# A nanobody against a Paenibacillaceae HD-GYP domain protein

The surface this nanobody covered was built from several helices and adjoining loops of its target, an HD-GYP domain-containing protein from Paenibacillaceae. It mixed exposed hydrophobic side chains with charged and polar ones. All structures here were computed, and every outcome was judged from those models rather than measured.

Target sequence: MKDEWYLELLLQLLKKDATTYEHSLRVGKLCEIMAGHLNLDEKEAKHLIHGGYLHDIGKIHIPEDILKKDSTLTKEEWKMMQTHALLGSEMMCKYVSIDQEILEVIQFHHERWNGKGYPCGLSQNEIPKLARICGILDSFDSMVSIRPYCQSKTFAEAKEELVLCSGTQFDKEYVDIFIRWSASFEEVYLPQKIHK

Starting nanobody: EVQLVESGGGLVQPGGSLRLSCVGSGRGSIFSIMGWYRQAPGQEPEFLARIKITGEAEYADSVKGRFTISRDLAKSTVYLQMDYLKPEDTAVYYCNAGYFLRKKEAWGQGTQVTVSS

Here is the predicted structure of the unmutated complex.
């Protein structure tokens, strides 16, 4: 049931914005790889993986002219874009069987280790562990994937940026693990087999 | 640090209208829920209305049909349109905001509404 229900939601995201859908699939795969390296038990691994696939689901409710804008967002547009984290967790609440840990990944994946993130401004260990992990993987994908208005970074440049932001934006513990196993994460960006 | 600042209070005659505004600012000013309470002297605080980030609103029976809550997500602002005001509506009106997955909330300092001839 859980696997089938989130696929339908991801299809709604695809209809809204194919770029966001593809990003969400890659982040979900990165979360799967990280769950392996952390030796997470089956339950916690599912929380991270499902949270990764669904982290941007709230973008279904972001106005298209903001979501797909090809120039710098205004302060008000940026505030609206930031609401996707809360909109995602709020829309997922109607699925009474969804574990709170998945909602926490969705809601808090933009919190920053130094407390300068959103929606709540949580810092350090106030941020759920799996949201801290998802945030690193989300940022990595955003740096290395093709983006409007920005050149993509190489894998080396993206890893350097993650290290530079350890202890500020990111939890150093999980950046260190990402860097140690970076080759396995880079696999997500190689030519893929036709089906998962 | 989150701050909530109410405005729009004042003196109004019975039957009149007022629109209250509450602006959230600072770190963490993206709220899952915003709402309004009021407190008259010597009384317990009374819930009036709240609105989720999804737009879903809830009203106390005492104000349903007379008060309308709305919010502007881009401005982190919640509004309370108060119509057909009665002397019983005289109170300090407080803005409140919070988060679904954390028991963390913020309160404004209040704005006085006085309904009197």

Residues are numbered sequentially along each chain, without an antibody numbering scheme. At the start, the nanobody's first binding loop, CDR1, lay between the target helix carrying K79 and L86 and the loop around P119. CDR2 sat farther along that helix, and CDR3 reached toward target E104 and F108. Each trial altered the nanobody and was compared with the best design so far.

## The helical face under CDR2 and CDR3

The first trial made I53L in CDR2, where isoleucine rested against target T83, L86, L87 and E90. The substitution was expected to hurt binding badly. Leucine kept three of those partners but lost E90, and nanobody R102 lost its salt bridge to target E104. Since the two side chains are the same size, shape was the likely cause: isoleucine branches closer to the backbone.

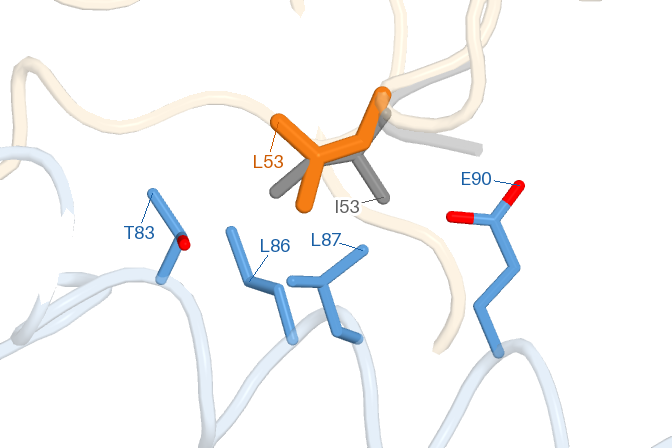
I53L beside target T83, L86, L87 and E90, with the old side chain in gray, the new one in orange and target residues in blue. In every panel, a dashed line is a polar contact in that particular model; some don't hold up in repeat predictions, and the text doesn't count them.

In CDR3, L101F replaced a leucine that nestled among target Q100, L103, E104, Q107 and F108. This too was expected to hurt greatly. The ring lost contact with F108, and the neighboring R102 salt bridge disappeared. A rigid aromatic group probably fitted this recess less well than leucine.

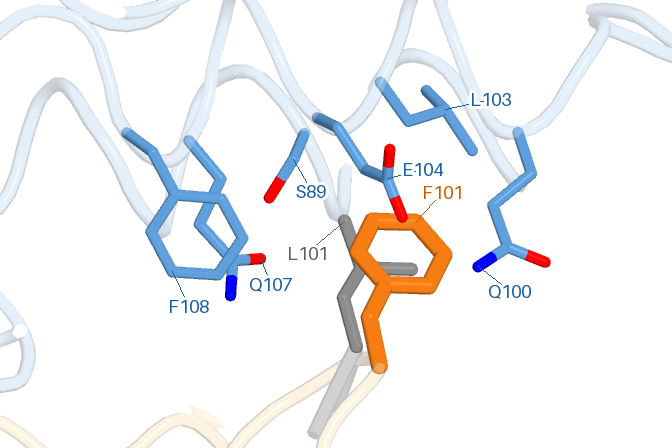
L101F with target Q100, L103, E104, Q107 and F108.

I53K put lysine in place of the isoleucine lying on target T83, L86, L87 and E90. It was expected to hurt severely, and the nanobody could not be placed on the target with confidence. Although lysine might in principle pair with E90, its charge may have been poorly suited to the two leucines.

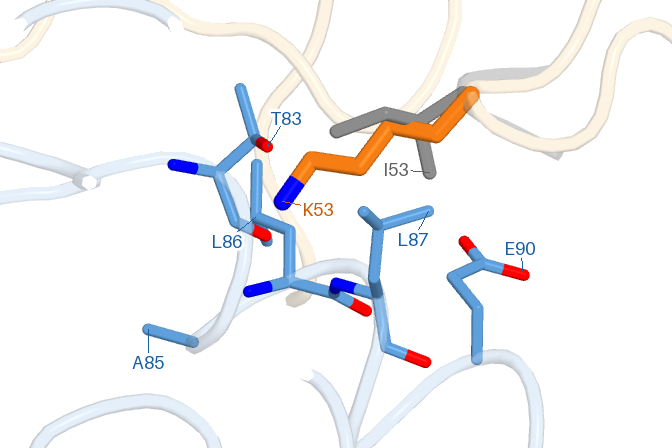
I53K, laid onto the earlier design's pose, near target T83, L86, L87 and E90.

R102W exchanged the CDR3 arginine that paired with target E104 and leaned on F108. The change was expected to hurt. Tryptophan gave up both partners and lay against target C120 and L122 instead, suggesting that these hydrophobic contacts were a poor trade for its original position.

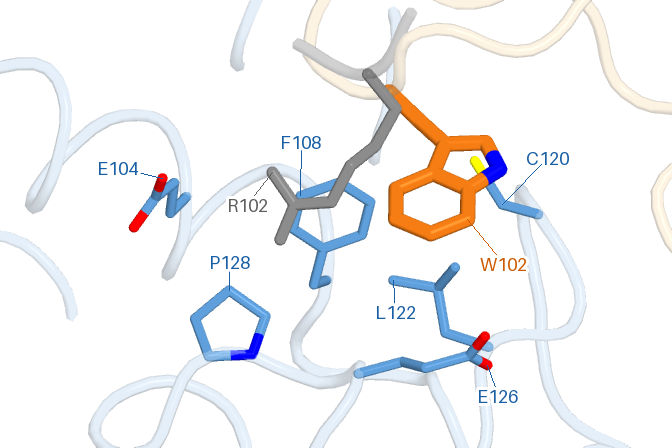
R102W among target E104, F108, C120 and L122.

## Around target L86 and the P119 loop

The next trial, F31I, altered a CDR1 phenylalanine that only grazed target L86. Isoleucine was expected to hurt binding. It grazed L86 just as lightly, while nanobody I30 lost contact with target Y118. Direct contacts explained little, though the ring may have supported the shape of the loop.

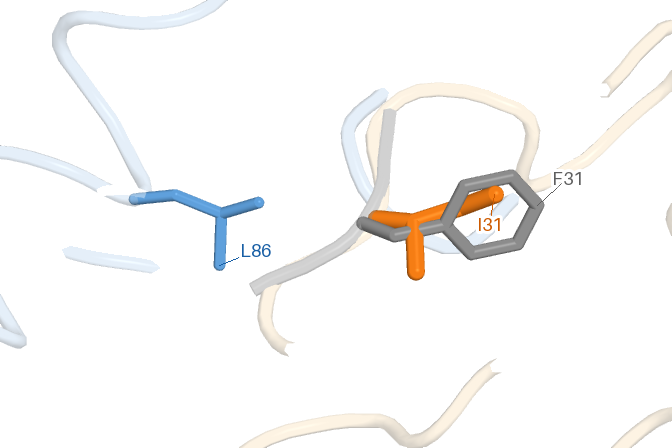
F31I next to target L86.

I53V+Y99W changed two loops at once. I53 lay on target T83, L86, L87 and E90, and Y99 in CDR3 touched target C120. Together the substitutions were expected to help, and both were carried forward.

Valine kept all its predecessor's partners except T83. Tryptophan covered target P119 as well as C120 and formed a hydrogen bond to the P119 backbone. Nanobody K52 also gained a salt bridge to target E90, and framework S76 a hydrogen bond to target K79. The broader ring and smaller branched residue both looked suitable, but neither could be credited alone.

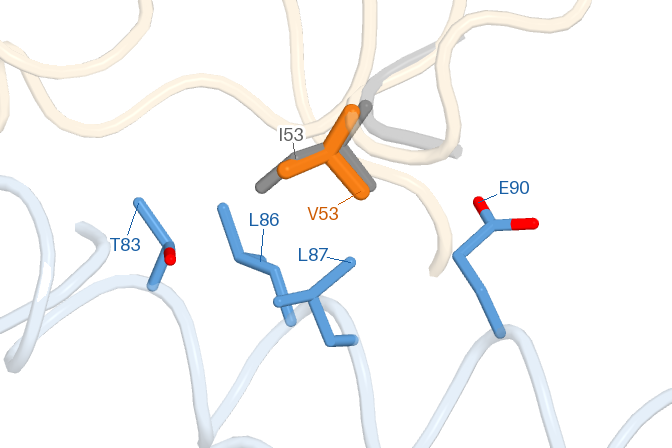
I53V against target T83, L86, L87 and E90.

F31H tested a polar ring in place of the phenylalanine at the edge of target L86. It was expected to hurt heavily, and no reliable bound arrangement emerged. Taken with F31I, this suggested that a large hydrophobic ring mattered here, perhaps within the nanobody itself.

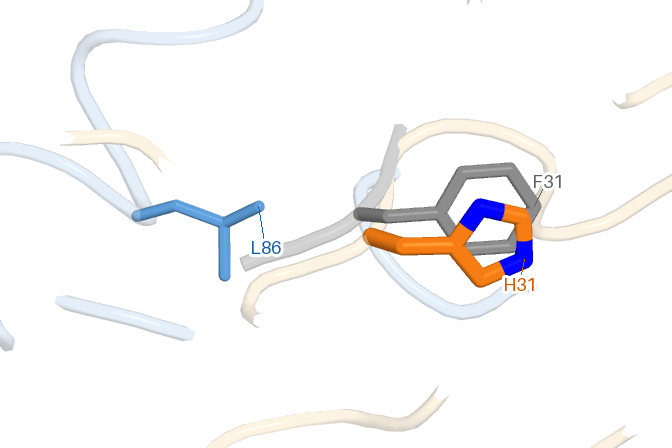
F31H near target L86.

I30R replaced a CDR1 isoleucine wedged among target K79, Q82, T83, L86 and P119. The models indicated that it would hurt a great deal. Arginine formed a hydrogen bond to Q82 but lost T83 and L86 and brought its positive charge close to K79. Nanobody S29 and S76 both lost their hydrogen bonds to that lysine. Charge repulsion and poorer hydrophobic packing probably both contributed.

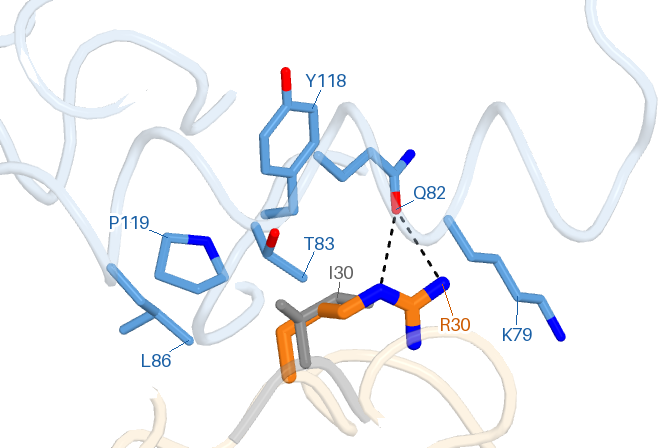
I30R with target K79, Q82, T83, L86 and P119.

G28L+I30F enlarged two CDR1 residues: a glycine that skimmed target P119, C120 and G121, and the isoleucine between target L86 and P119. The pair was expected to hurt sharply, with no trustworthy model of the complex. Crowding or the loss of glycine's flexibility could have been responsible, but the two substitutions were not tested separately.

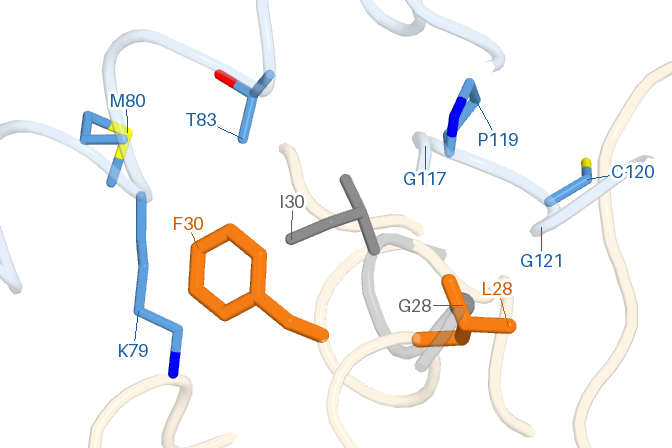
G28L+I30F near target K79, T83, P119, C120 and G121.

With S32F, an aromatic ring replaced a CDR1 serine that made only faint contact with target L86 and E90. This was expected to hurt substantially. Phenylalanine did settle against both residues, and nanobody F100 gained contacts. However, K52 lost its salt bridge and L101 lost target Q107 and F108. The added bulk apparently disturbed the neighboring loops.

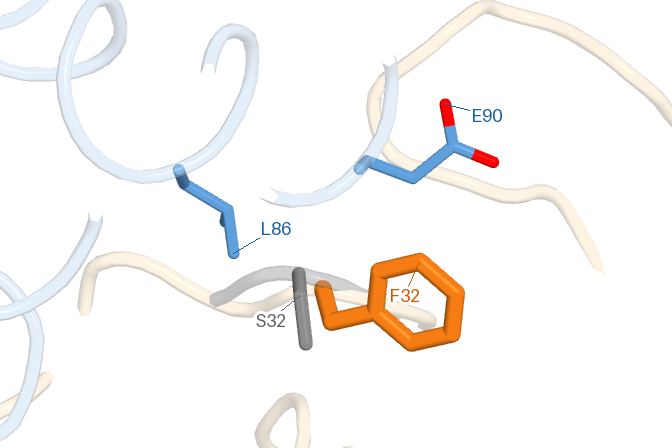
S32F beside target L86 and E90.

## The stretch from target E90 to F108

R102Q removed the charge from an arginine that now paired with target E104, touched F108 and formed a hydrogen bond to the E126 backbone. It was expected to make little difference and was not kept. Glutamine lost both polar interactions but stayed against F108 and added target L122. The salt bridge therefore seemed dispensable, and leaving F108 became the likelier explanation for the R102W result.

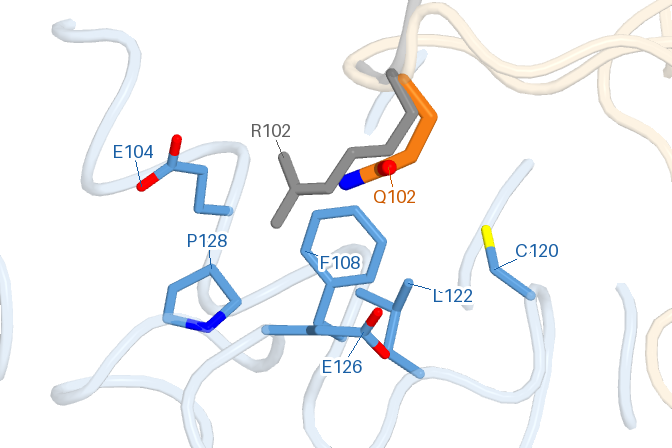
R102Q with target E104, F108, L122 and E126.

V53I+F100L altered the valine on target L86, L87 and E90 and the CDR3 phenylalanine on target S89, E90 and C93. The combination was expected neither to help nor to hurt, so the best design so far stood. Isoleucine regained T83, while leucine kept the ring's partners and added a hydrogen bond from its backbone to target Q107. These gains may have offset the loss of the K52 and R102 salt bridges.

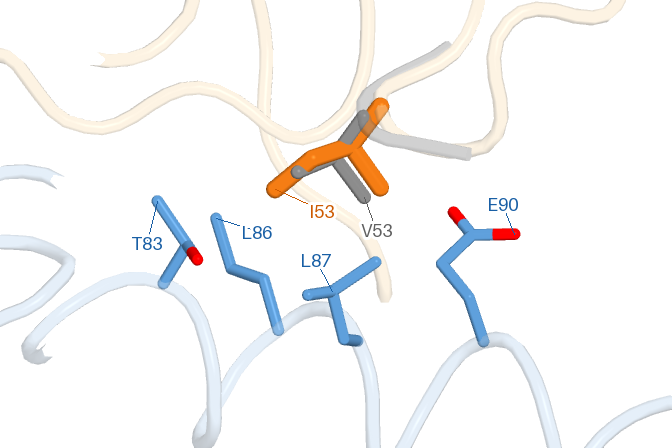
V53I against target T83, L86, L87 and E90.

V53T+F100G addressed the same two residues, which flanked target E90, making the first polar and removing the side chain of the second. A large loss of predicted binding followed. Threonine stayed on L86 and L87 and formed hydrogen bonds to E90, but glycine held no consistent contact, and both salt bridges were lost. An empty site, a looser CDR3 or a hydroxyl beside the leucines could each have hurt.

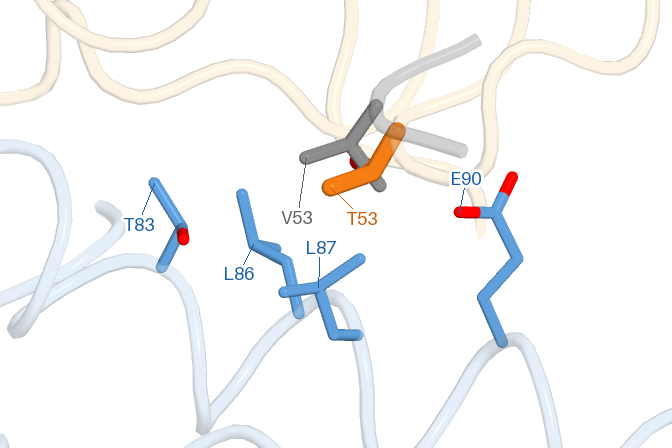
V53T with target T83, L86, L87 and E90.

## CDR1 beside target K79

I30G removed the side chain that filled the space among target K79, Q82, T83, L86 and P119. It was expected to hurt. Only a hydrogen bond between the glycine and P119 backbones was left at this position, and nanobody K52 lost its salt bridge. As with I30R, a polar bond seemed unable to replace the isoleucine's packing.

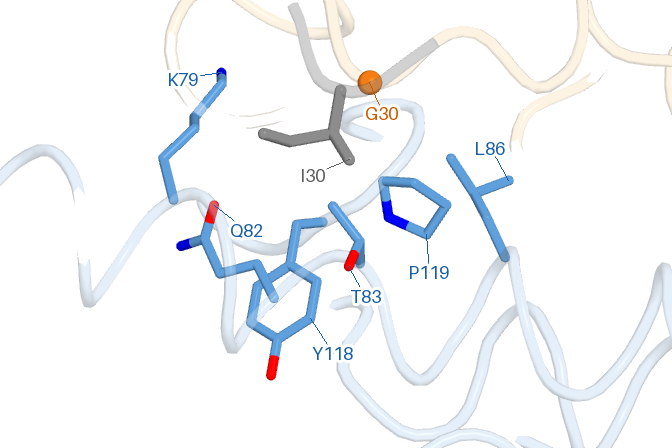
I30G among target K79, Q82, T83, L86 and P119.

One residue earlier, S29W replaced a serine that formed a hydrogen bond to target K79. Tryptophan was expected to hurt considerably. It lost that bond and merely brushed K79 and P119, while the adjacent I30 came away from target K79 and T83. The large ring probably unsettled the loop without finding a site of its own.

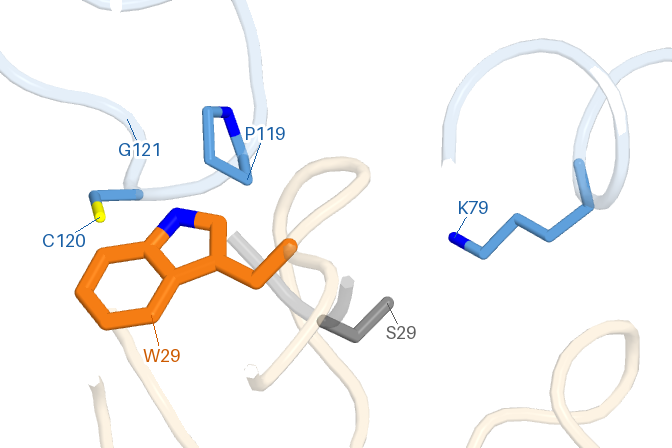
S29W near target K79 and P119.

## The target E90 helix and its neighbors

F100N put a small amide in place of the CDR3 ring resting on target S89, E90 and C93. The substitution was expected to help, and it joined V53 and W99 in the best design so far. Asparagine formed hydrogen bonds to target E90 and Q107. Although phenylalanine and leucine could both pack here, these polar surroundings apparently suited a side chain able to donate and accept hydrogen bonds.

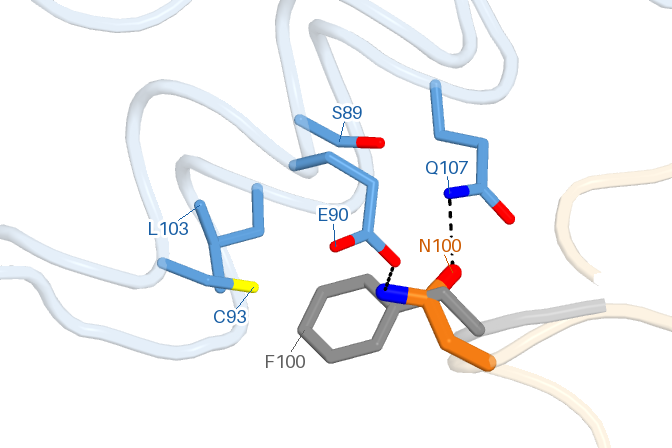
F100N with target S89, E90, C93 and Q107.

In CDR2, T54L replaced a threonine whose only partner was target E90. Leucine was expected to help and was retained. It extended across target H61, L87, E90 and M91, and the backbones of both V53 and L54 formed hydrogen bonds to E90, although N100 lost its own. The gain probably came from covering a largely hydrophobic patch that threonine had been too short to reach.

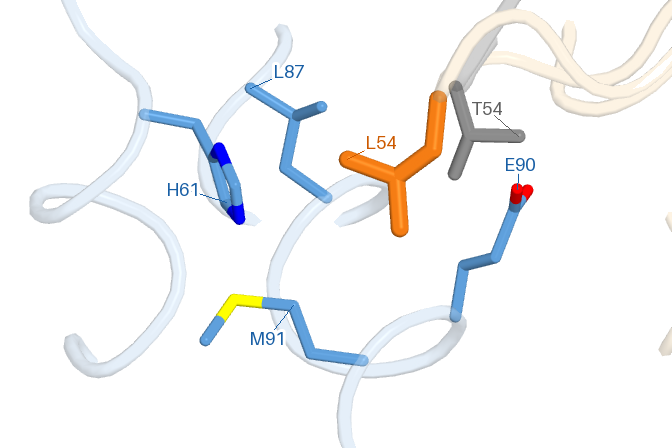
T54L against target H61, L87, E90 and M91.

L101K introduced a charge where leucine lay among target L103, E104, Q107 and F108. It was expected to hurt markedly and was not kept. Lysine touched L103 and F108 and formed a hydrogen bond to target Q100, but it lost Q107 and E104, making no salt bridge with the glutamate. Together with L101F, this suggested a site selective for both shape and hydrophobicity.

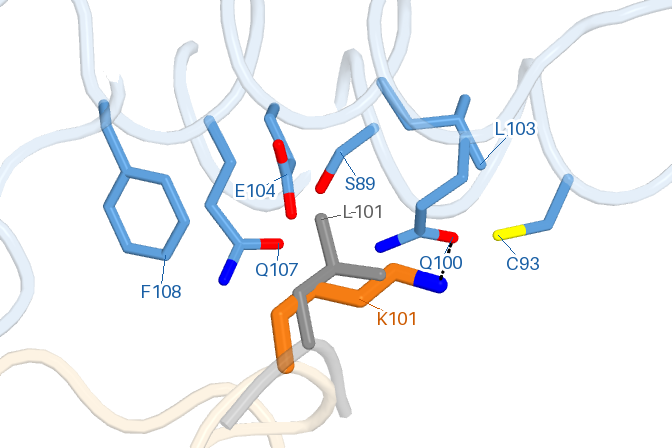
L101K among target Q100, L103, E104, Q107 and F108.

## What the target surface favors

The best design overall carried I53V+T54L+Y99W+F100N. Its complex was modelled with confidence, and it was predicted to bind far better than the starting nanobody.

Final nanobody: EVQLVESGGGLVQPGGSLRLSCVGSGRGSIFSIMGWYRQAPGQEPEFLARIKVLGEAEYADSVKGRFTISRDLAKSTVYLQMDYLKPEDTAVYYCNAGWNLRKKEAWGQGTQVTVSS

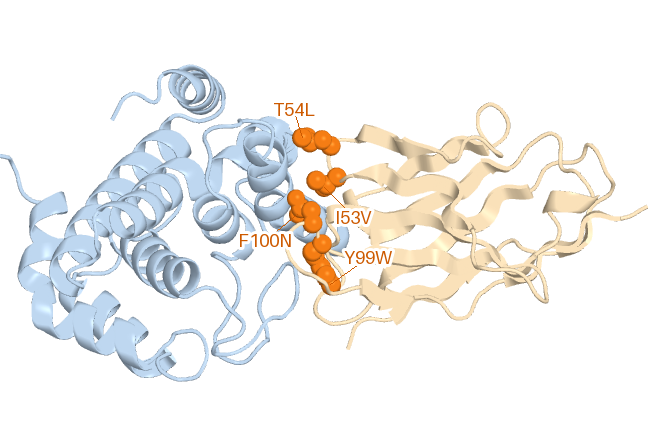
The final complex, with the target in pale blue, the nanobody in pale orange and side chains that differ from the start as orange spheres.

The predictions favored well-fitted hydrophobic side chains at four nanobody positions: isoleucine at 30 between target L86 and P119, valine or isoleucine at 53 on target L86 and L87, leucine at 54 reaching target H61 and M91, and leucine at 101 against target L103 and F108. Tryptophan at 99 covered target P119 and C120, though it was introduced only alongside V53. Phenylalanine was preferred at 31 despite its slight contact.

Polar groups were favored beside these patches: serine at 29 for target K79, asparagine at 100 for target Q107, and the CDR2 backbone for target E90. Position 102 accepted arginine or glutamine, both of which stayed against target F108. The predictions argued against positive charge at 30, 53 or 101, against stripping the side chain from 30, and against large rings at 29, 32, 101 or 102. Even a conservative exchange such as I53L was disfavored, so a side chain's shape appeared to matter as well as its chemistry.